# Reviewing a nanobody against a DUF4031 protein

The starting design is a nanobody (VHH) modelled against a DUF4031 domain-containing protein from Cellulosimicrobium. The target sequence may cover just one domain of that protein.

Target: MTVLIDPPAWPAHGTLFSHLVSDASLAELHAFAASIGVSPRAFDLDHYDVAAERYDVAVAAGAVPVGGRELARRLGASGLRVPG

Starting design: DVQLVESGGGLVQAGGSLRLSCAASGFTSDYDVMYWGRQAPGKGREWVSGIRLSGGNTAYASSVKGRFTISRDNAKNTLYLQMNNLKPEDTALYYCVKLDVDDDKTAESDKNYRYWGQGTQVTVSS

The predicted pose of the binder on its target:
Amino acid sequence: MTVLIDPPAWPAHGTLFSHLVSDASLAELHAFAASIGVSPRAFDLDHYDVAAERYDVAVAAGAVPVGGRELARRLGASGLRVPG
Amino acid sequence: DVQLVESGGGLVQAGGSLRLSCAASGFTSDYDVMYWGRQAPGKGREWVSGIRLSGGNTAYASSVKGRFTISRDNAKNTLYLQMNNLKPEDTALYYCVKLDVDDDKTAESDKNYRYWGQGTQVTVSS
């Protein structure tokens, strides 16, 4: 139903990343990620790591901007979160 | 309320340098990210470079890496973009963006979480 993205504030691999999740299904998440050209290799159990330069592309494609705490809350409530 | 004002643009010959400034006013949280974008005539907006305010971590588009440096003055709410070895392809309106995430409100509020400046024009002649 809704794909969510947090700000590109997560340092990794010499750059900054956002987390991209769905609050409804992994199928929705995979389809959305493919539509914006994010590699399947960026998928990690319950989210995609999206490079900072693609944040605006994701939002333009319909991802809803939320804070990192809100993203984690929504992912947990959806039942899709994979606990570490 | 957050306001962003860009300055430092102008006309410069290829190979030259410019330093852009973005003066930000208003509340800043530990989760704030700022970035520079640009828009050339007839093209969509392109992300250029970003910085995480609370740690100073930086990111660059491949087209500018090694030529542009993003930085922030810790004592001021001012974001900079040092642009070296400028090319005609760098000609664009440059604007800064602040992503402001408010963890104290519900996600369903009509909260504005992305703030834009009006931009400063950079023109690189050959």

Residues are numbered sequentially along each chain, without an antibody numbering scheme. Every structure here, and every gain, loss or neutral effect, is a computational estimate rather than a measurement.

In the binder's CDR1, V33 rests on target P8 and A9, while Y35 hydrogen-bonds to and packs against target D56. Framework W47 lies on the target helix bearing A52 and E53. In CDR2, R52 hydrogen-bonds to the backbone of target A9, and R52, N57 and A59 together cover target A9, P11, T15 and L16.

In CDR3, L99 sits against target P7, P8 and Y55, V101 against P7, and Y113 against P65. Binder D103 forms a salt bridge with target R69, and binder R114 with target D56.

Each design makes one edit to the baseline, the best design so far.

## 1. I51Y in CDR2

The predicted change in binding for I51Y is an increase. Both isoleucine and tyrosine only graze target L16, and binder Y35 stops packing on target D56, so the contacts do not explain the gain. An indirect effect on CDR2 is possible. I51Y is carried forward into the baseline.

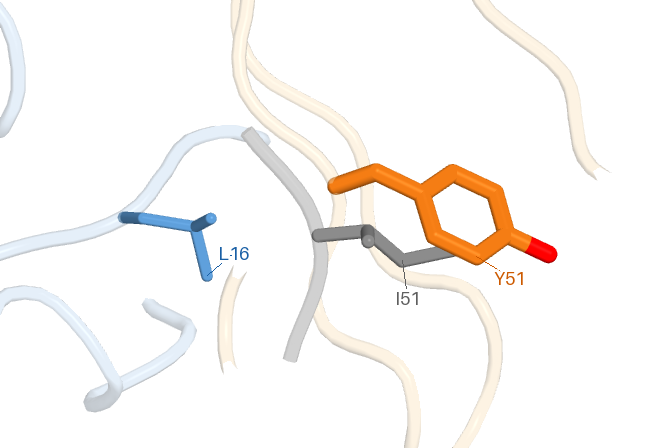
I51Y near target L16, with the old side chain in gray, the new one in orange and the target in blue. In every panel, a dashed line is a polar contact in that particular model; the discussion ignores those that don't recur across predictions.

## 2. N57T in CDR2

With N57T, the binder is expected to bind far less tightly. In the baseline, asparagine packs against P11 on a target strand; with threonine, the complex has no reliable pose. Threonine is shorter and branches near the backbone, so it may fit this spot poorly. The baseline keeps N57.

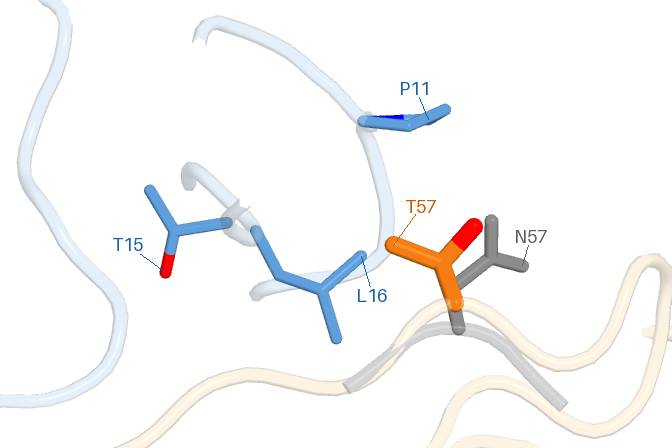
N57T with target P11, T15 and L16.

## 3. V101M in CDR3

With V101M adopted, the target should be held more tightly, according to the prediction. Valine touches only target P7. Methionine keeps that contact and extends to the target loop at P65, V66 and G67, suggesting that a long, flexible, nonpolar chain can span the two loops. Binder Y35 regains its packing on target D56, and binder E108 now packs on target V64.

V101M joins I51Y in the baseline. In this model, binder D103, K105 and A107 also make backbone hydrogen bonds along the target stretch from P65 to E70.

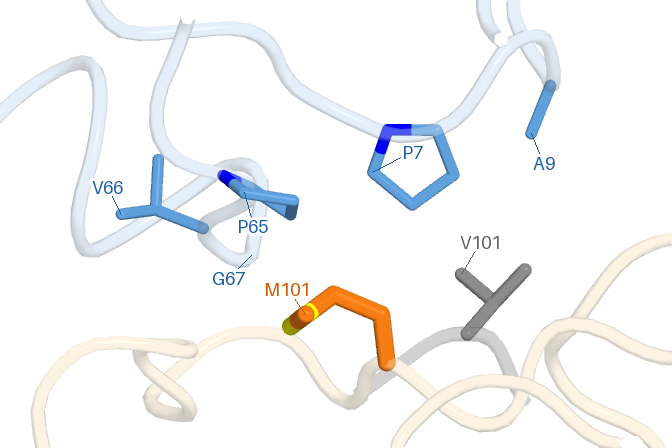
V101M with target P7, A9, P65, V66 and G67.

## 4. N57T on the updated baseline

In the model, N57T, now alongside M101, makes the binder less sticky toward the target. This time there is a pose to read: threonine packs on target L16 in place of P11, and binder Y35 loses its packing on target D56. The penalty is milder than before, but both backgrounds favor asparagine, perhaps because it reaches P11 better. N57 stays.

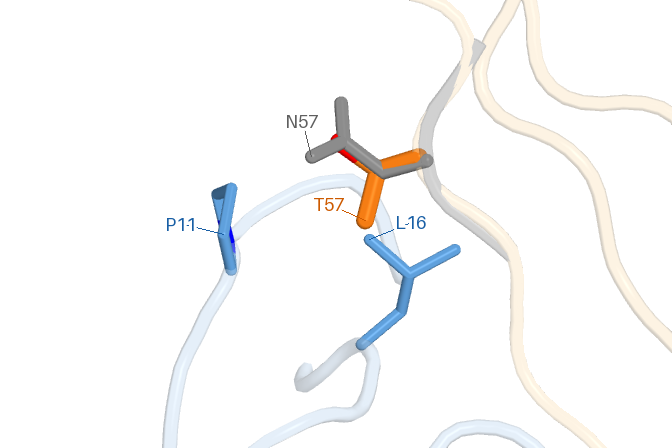
N57T with target P11 and L16.

## 5. D103V in CDR3

The D103V design is predicted to fall far short of the baseline. Aspartate packs against and forms a salt bridge with R69, near the start of a target helix, while its backbone hydrogen-bonds to the backbone of target R69 and E70. The valine variant cannot be placed with confidence. Losing the negative charge beside the arginine is a likely cause, and branching may also disturb the loop. D103 is retained.

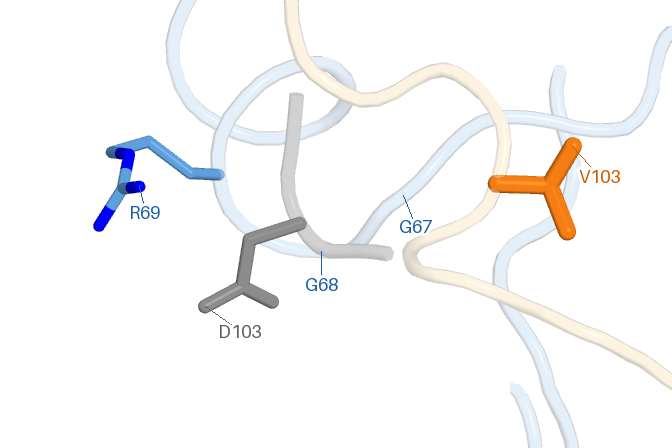
D103V laid onto the baseline pose, with target G67, G68 and R69.

## 6. Y113G in CDR3

The computed effect of Y113G on binding is a large decrease. The tyrosine ring packs on target P65, a favorable kind of pairing, whereas glycine makes no lasting contact. Binder M101 also loses target G67, binder D103 loses its salt bridge to target R69, and binder A107 loses its backbone bond to target P65. The ring therefore seems to brace CDR3 as well as touch the target. Y113 stays.

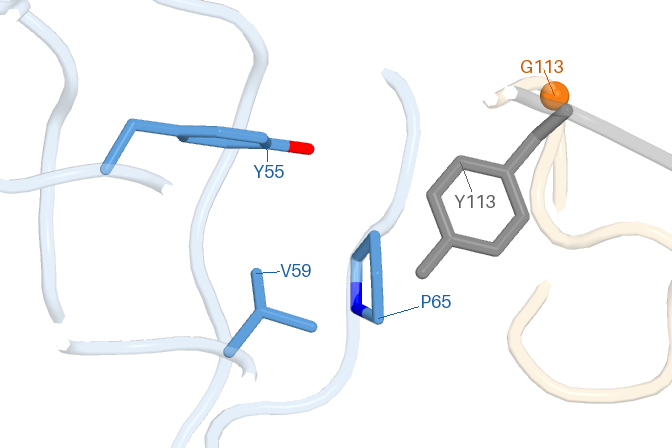
Y113G with target Y55, V59 and P65.

## 7. K105N in CDR3

With K105N, much weaker binding is expected. Lysine's contact is a backbone-to-backbone hydrogen bond with target G67. Asparagine has the same backbone groups, yet holds no steady contact, and binder Y35 stops packing on target D56. The side chain may influence the loop's shape, though the contacts do not show how. The edit is dropped.

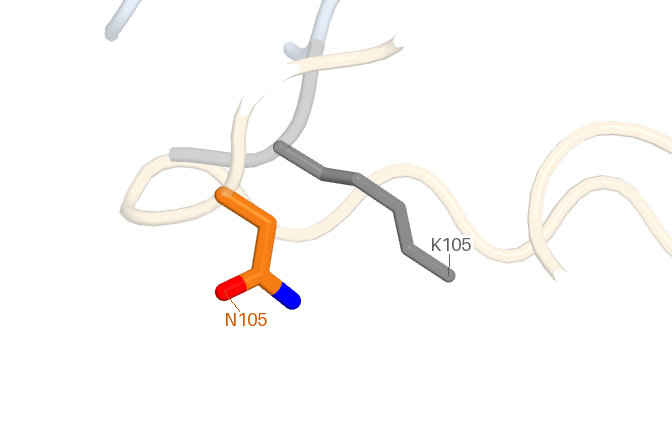
K105N, with no target residue close enough to be drawn.

## 8. Y51V in CDR2

Should Y51V be adopted, the target is predicted to be held about equally tightly. Valine, like tyrosine and the original isoleucine, only brushes target L16. An aromatic ring is apparently unnecessary in this background, which cautions against reading the earlier I51Y gain as a specific tyrosine interaction. The baseline keeps Y51.

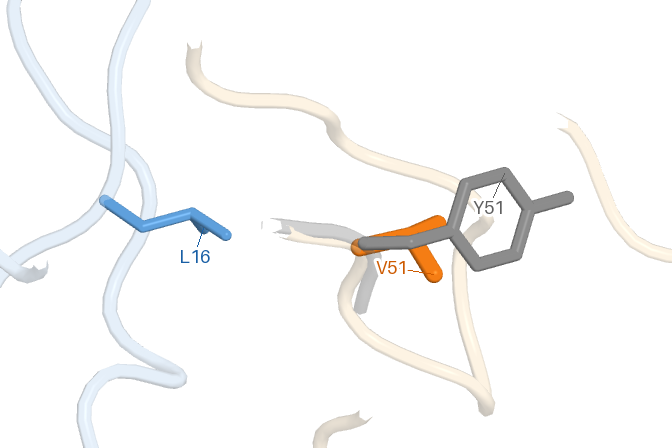
Y51V near target L16.

## 9. R114E in CDR3

As modelled, R114E leaves the binder far less sticky toward the target. Arginine forms a salt bridge with D56 on a target helix. With glutamate, the binder takes a different pose, in which the new residue merely skims target P7, G67 and G68. Turning an attractive charge pair into a repulsive one plausibly undoes the original placement. R114 is retained.

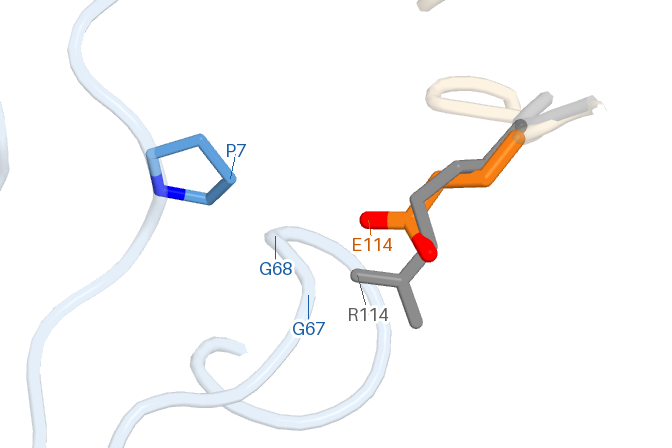
R114E with target P7, G67 and G68, the baseline binder laid onto the variant's pose.

## 10. T106D in CDR3

T106D is computed to underperform the baseline by a wide margin. Both threonine and aspartate pack on target E70, but aspartate brings a negative charge next to that acidic residue. Neighboring binder A107 loses its packing and backbone bond with target P65, and binder Y35 loses its packing on target D56. Repulsion that shifts the loop would fit these changes. T106 stays.

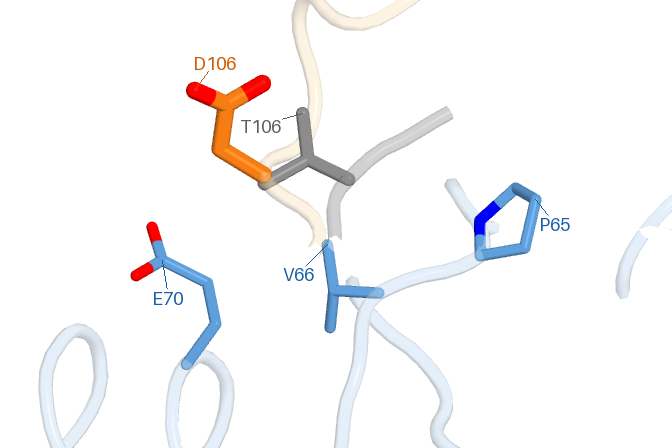
T106D with target P65, V66 and E70.

## 11. D32H in CDR1

For D32H, the predicted change in binding is essentially none. Aspartate has only a glancing contact with target P7, and histidine has no persistent one, so the position looks peripheral. Binder Y35 again stops packing on target D56. That packing has now vanished in better, worse and equivalent designs, making it a poor guide to outcome. The baseline keeps D32.

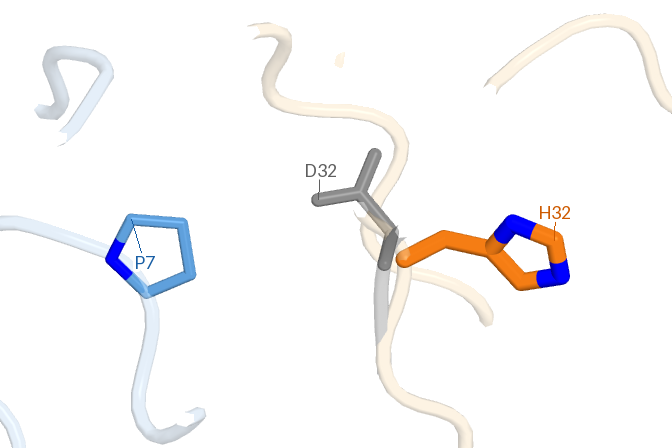
D32H near target P7.

## 12. T58L in CDR2

With T58L, the binder is expected to hold on less tightly. Threonine lightly touches target G14, T15 and L16, and leucine only G14 and T15. A salt bridge appears between binder D104 and target R73 without rescuing the design. These contacts leave the loss largely unexplained, though threonine may better support the binder strand carrying N57 and A59. T58 is retained.

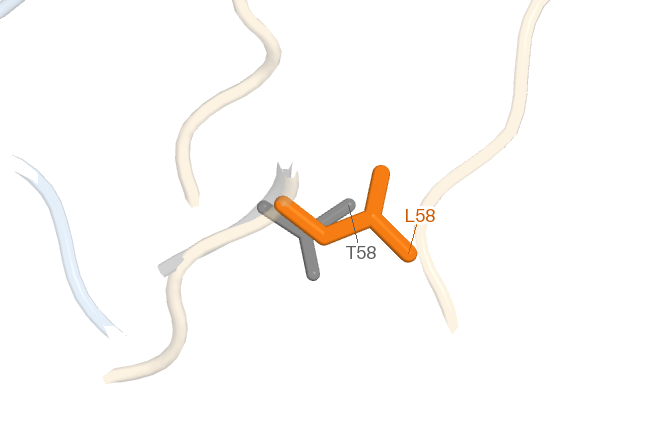
T58L, with no target residue near enough to appear.

## 13. G50Y in CDR2

Adopting G50Y would, by prediction, leave the target held far more weakly. Glycine makes only marginal contact with target L16, yet the tyrosine variant yields no trustworthy pose. The likely problem is space: a large ring here could crowd the target or nearby binder side chains. A position with little contact is not necessarily free to grow. G50 stays.

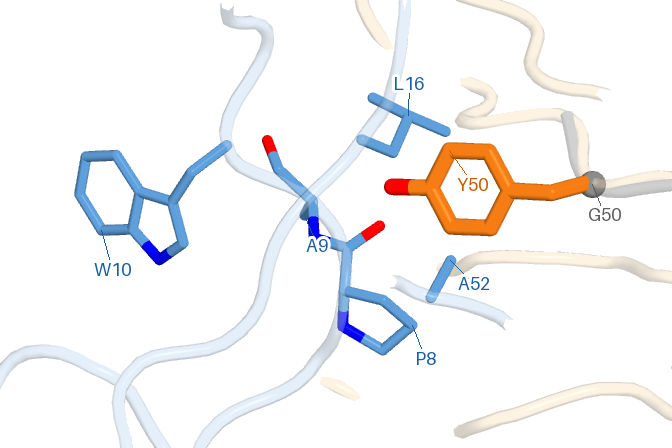
G50Y laid onto the baseline pose, with target P8, A9, W10, L16 and A52.

## 14. L99V in CDR3

In the prediction, L99V makes the binder much less sticky toward the target. Leucine packs against P8 in a target loop and Y55 in a target helix; with valine, no dependable pose emerges. Both side chains are nonpolar, so reach and shape probably matter, with the shorter valine failing to fill this space. The baseline keeps L99.

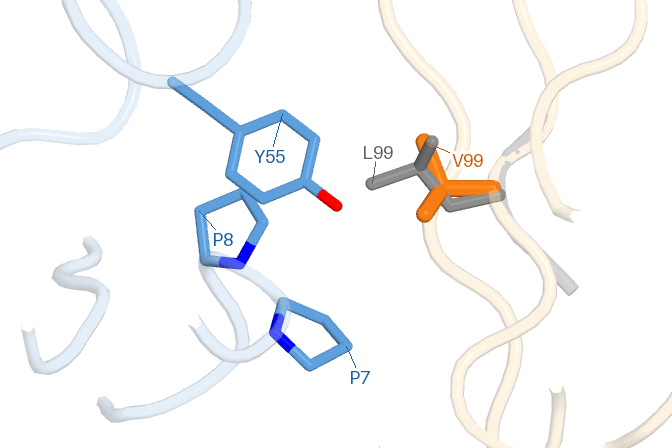
L99V laid onto the baseline pose, with target P7, P8 and Y55.

## 15. E108R in CDR3

The E108R design is predicted to perform far below the baseline. Glutamate packs on target V64 and forms a salt bridge with target R74. Arginine keeps no stable contact, as might be expected from two positive charges meeting. Binder M101 also loses target V66 and G67, and binder D103 loses its backbone bond to target R69, suggesting that the disturbance spreads along CDR3. E108 stays.

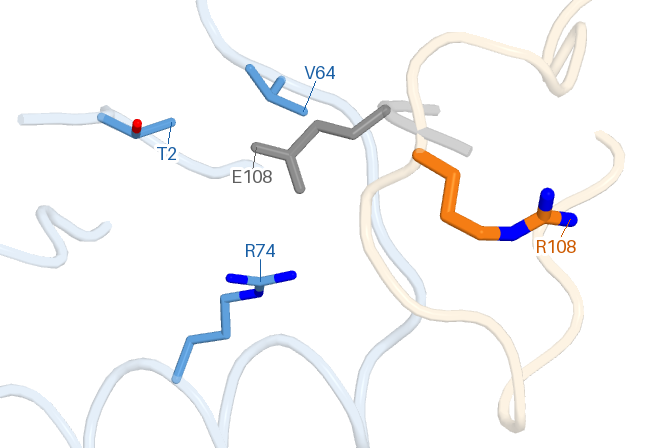
E108R with target T2, V64 and R74.

## 16. M101Y in CDR3

The computed change in binding for M101Y is a steep decrease. Tyrosine retains target P7 but gives up methionine's contacts with target P65, V66 and G67. The backbone bonds from binder D103, K105 and A107 to target R69, G67 and P65, respectively, also disappear. Size alone is evidently not what this position needs: valine seems too short, and a rigid ring too bulky or awkwardly shaped. M101 is retained.

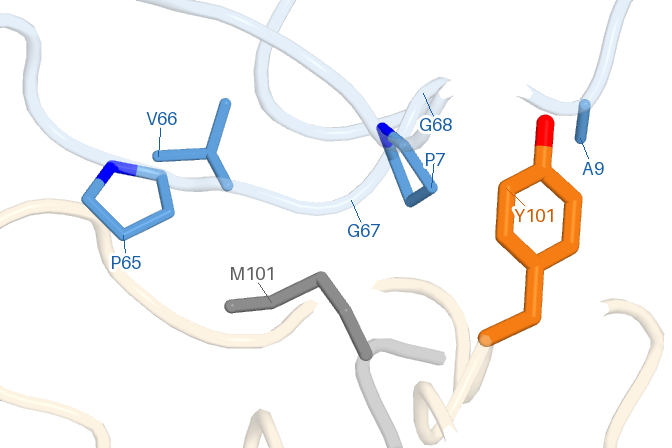
M101Y with target P7, A9, P65, V66, G67 and G68.

## 17. E108P in CDR3

With E108P, binding is expected to be far weaker. Glutamate's contacts with target V64 and R74 give way to a complex with no credible pose. Proline cannot form the salt bridge, and it also restricts the backbone and removes an amide hydrogen. This design cannot separate those effects. The edit is not kept.

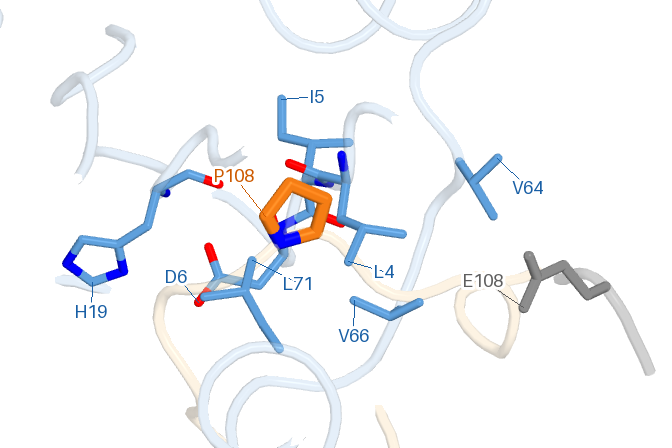
E108P laid onto the baseline pose, with target residues including V64, V66 and L71.

## 18. E108I in CDR3

Should E108I be adopted, the predicted hold on the target becomes much weaker. Isoleucine might seem a good partner for target V64, but the pose is again too uncertain to interpret. Arginine, proline and isoleucine differ widely, and all fare badly here. The simplest inference is that each lacks glutamate's ability to pair with target R74. E108 remains.

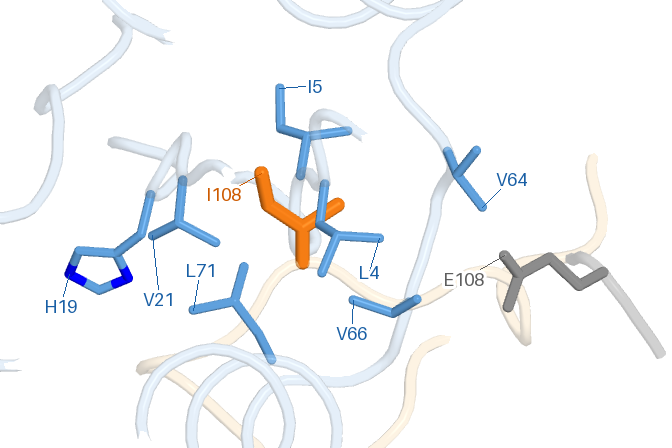
E108I laid onto the baseline pose, with target residues including V21, V64, V66 and L71.

## 19. Y113L in CDR3

In the model, Y113L renders the binder far less sticky toward the target. Leucine keeps tyrosine's contact with target P65 and adds V66, while binder M101 gains target A9 and binder A107 gains target V64. However, packing is lost between binder V33 and target P8, binder Y35 and target D56, and binder M101 and target P65. Taken with Y113G, this suggests that the tyrosine positions its neighbors in a way that general nonpolar contact cannot replace. Y113 stays.

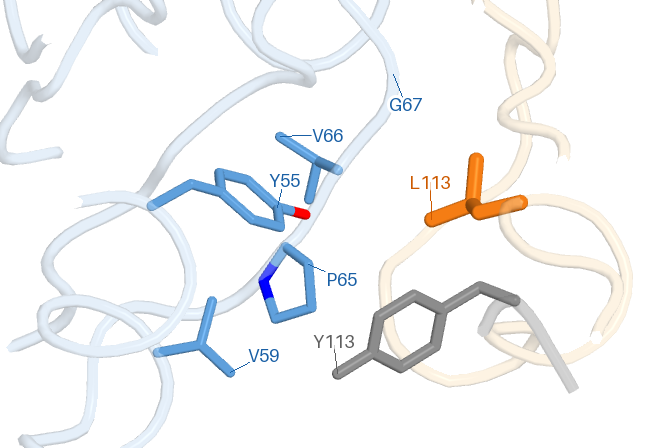
Y113L with target Y55, V59, P65, V66 and G67.

## The final design

The best design overall is design 3, which carries I51Y and V101M. It is predicted to bind far better than the start, and its modelled interface is moderately confident.

Final design: DVQLVESGGGLVQAGGSLRLSCAASGFTSDYDVMYWGRQAPGKGREWVSGYRLSGGNTAYASSVKGRFTISRDNAKNTLYLQMNNLKPEDTALYYCVKLDMDDDKTAESDKNYRYWGQGTQVTVSS

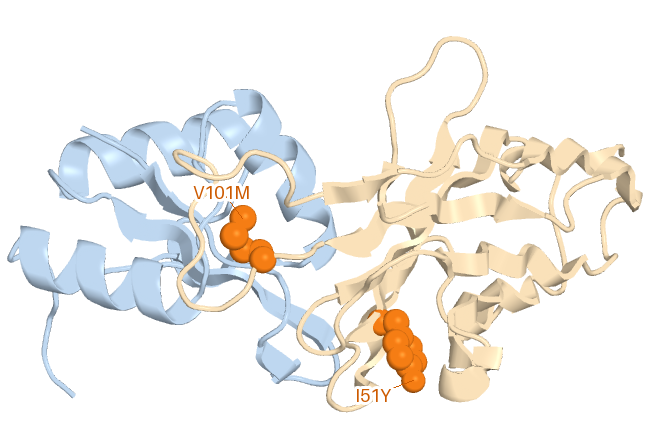
The whole final complex, with the target in pale blue, the binder in pale orange and the side chains that differ from the start as orange spheres.

## What this target wants

The predictions favor a CDR3 that lies closely along the target from V64 to R74, secured by backbone hydrogen bonds. On the binder, they favor flexible methionine at 101 to span target P7 and P65 through G67, leucine at 99 against target P8 and Y55, and tyrosine at 113 against target P65.

They also favor matched charges: binder D103 with target R69, binder E108 with target R74, and binder R114 with target D56. Neutral threonine is preferred to aspartate at binder 106, beside target E70, and lysine to asparagine at binder 105.

In CDR2, the preferred residues are G50, N57 against target P11, and T58. Binder positions 32 and 51 each tolerate a substitution in the final background. Binder V33, Y35, W47, R52, A59, D104 and A107 also contact the target, but no edit tests their preferences.

The predictions argue against removing or reversing the paired charges, putting a bulky ring at binder 50 or 101, and shrinking binder 99 or 113. New contacts are not enough to recommend an edit, since both T58L and Y113L gain some and are still predicted to bind more weakly.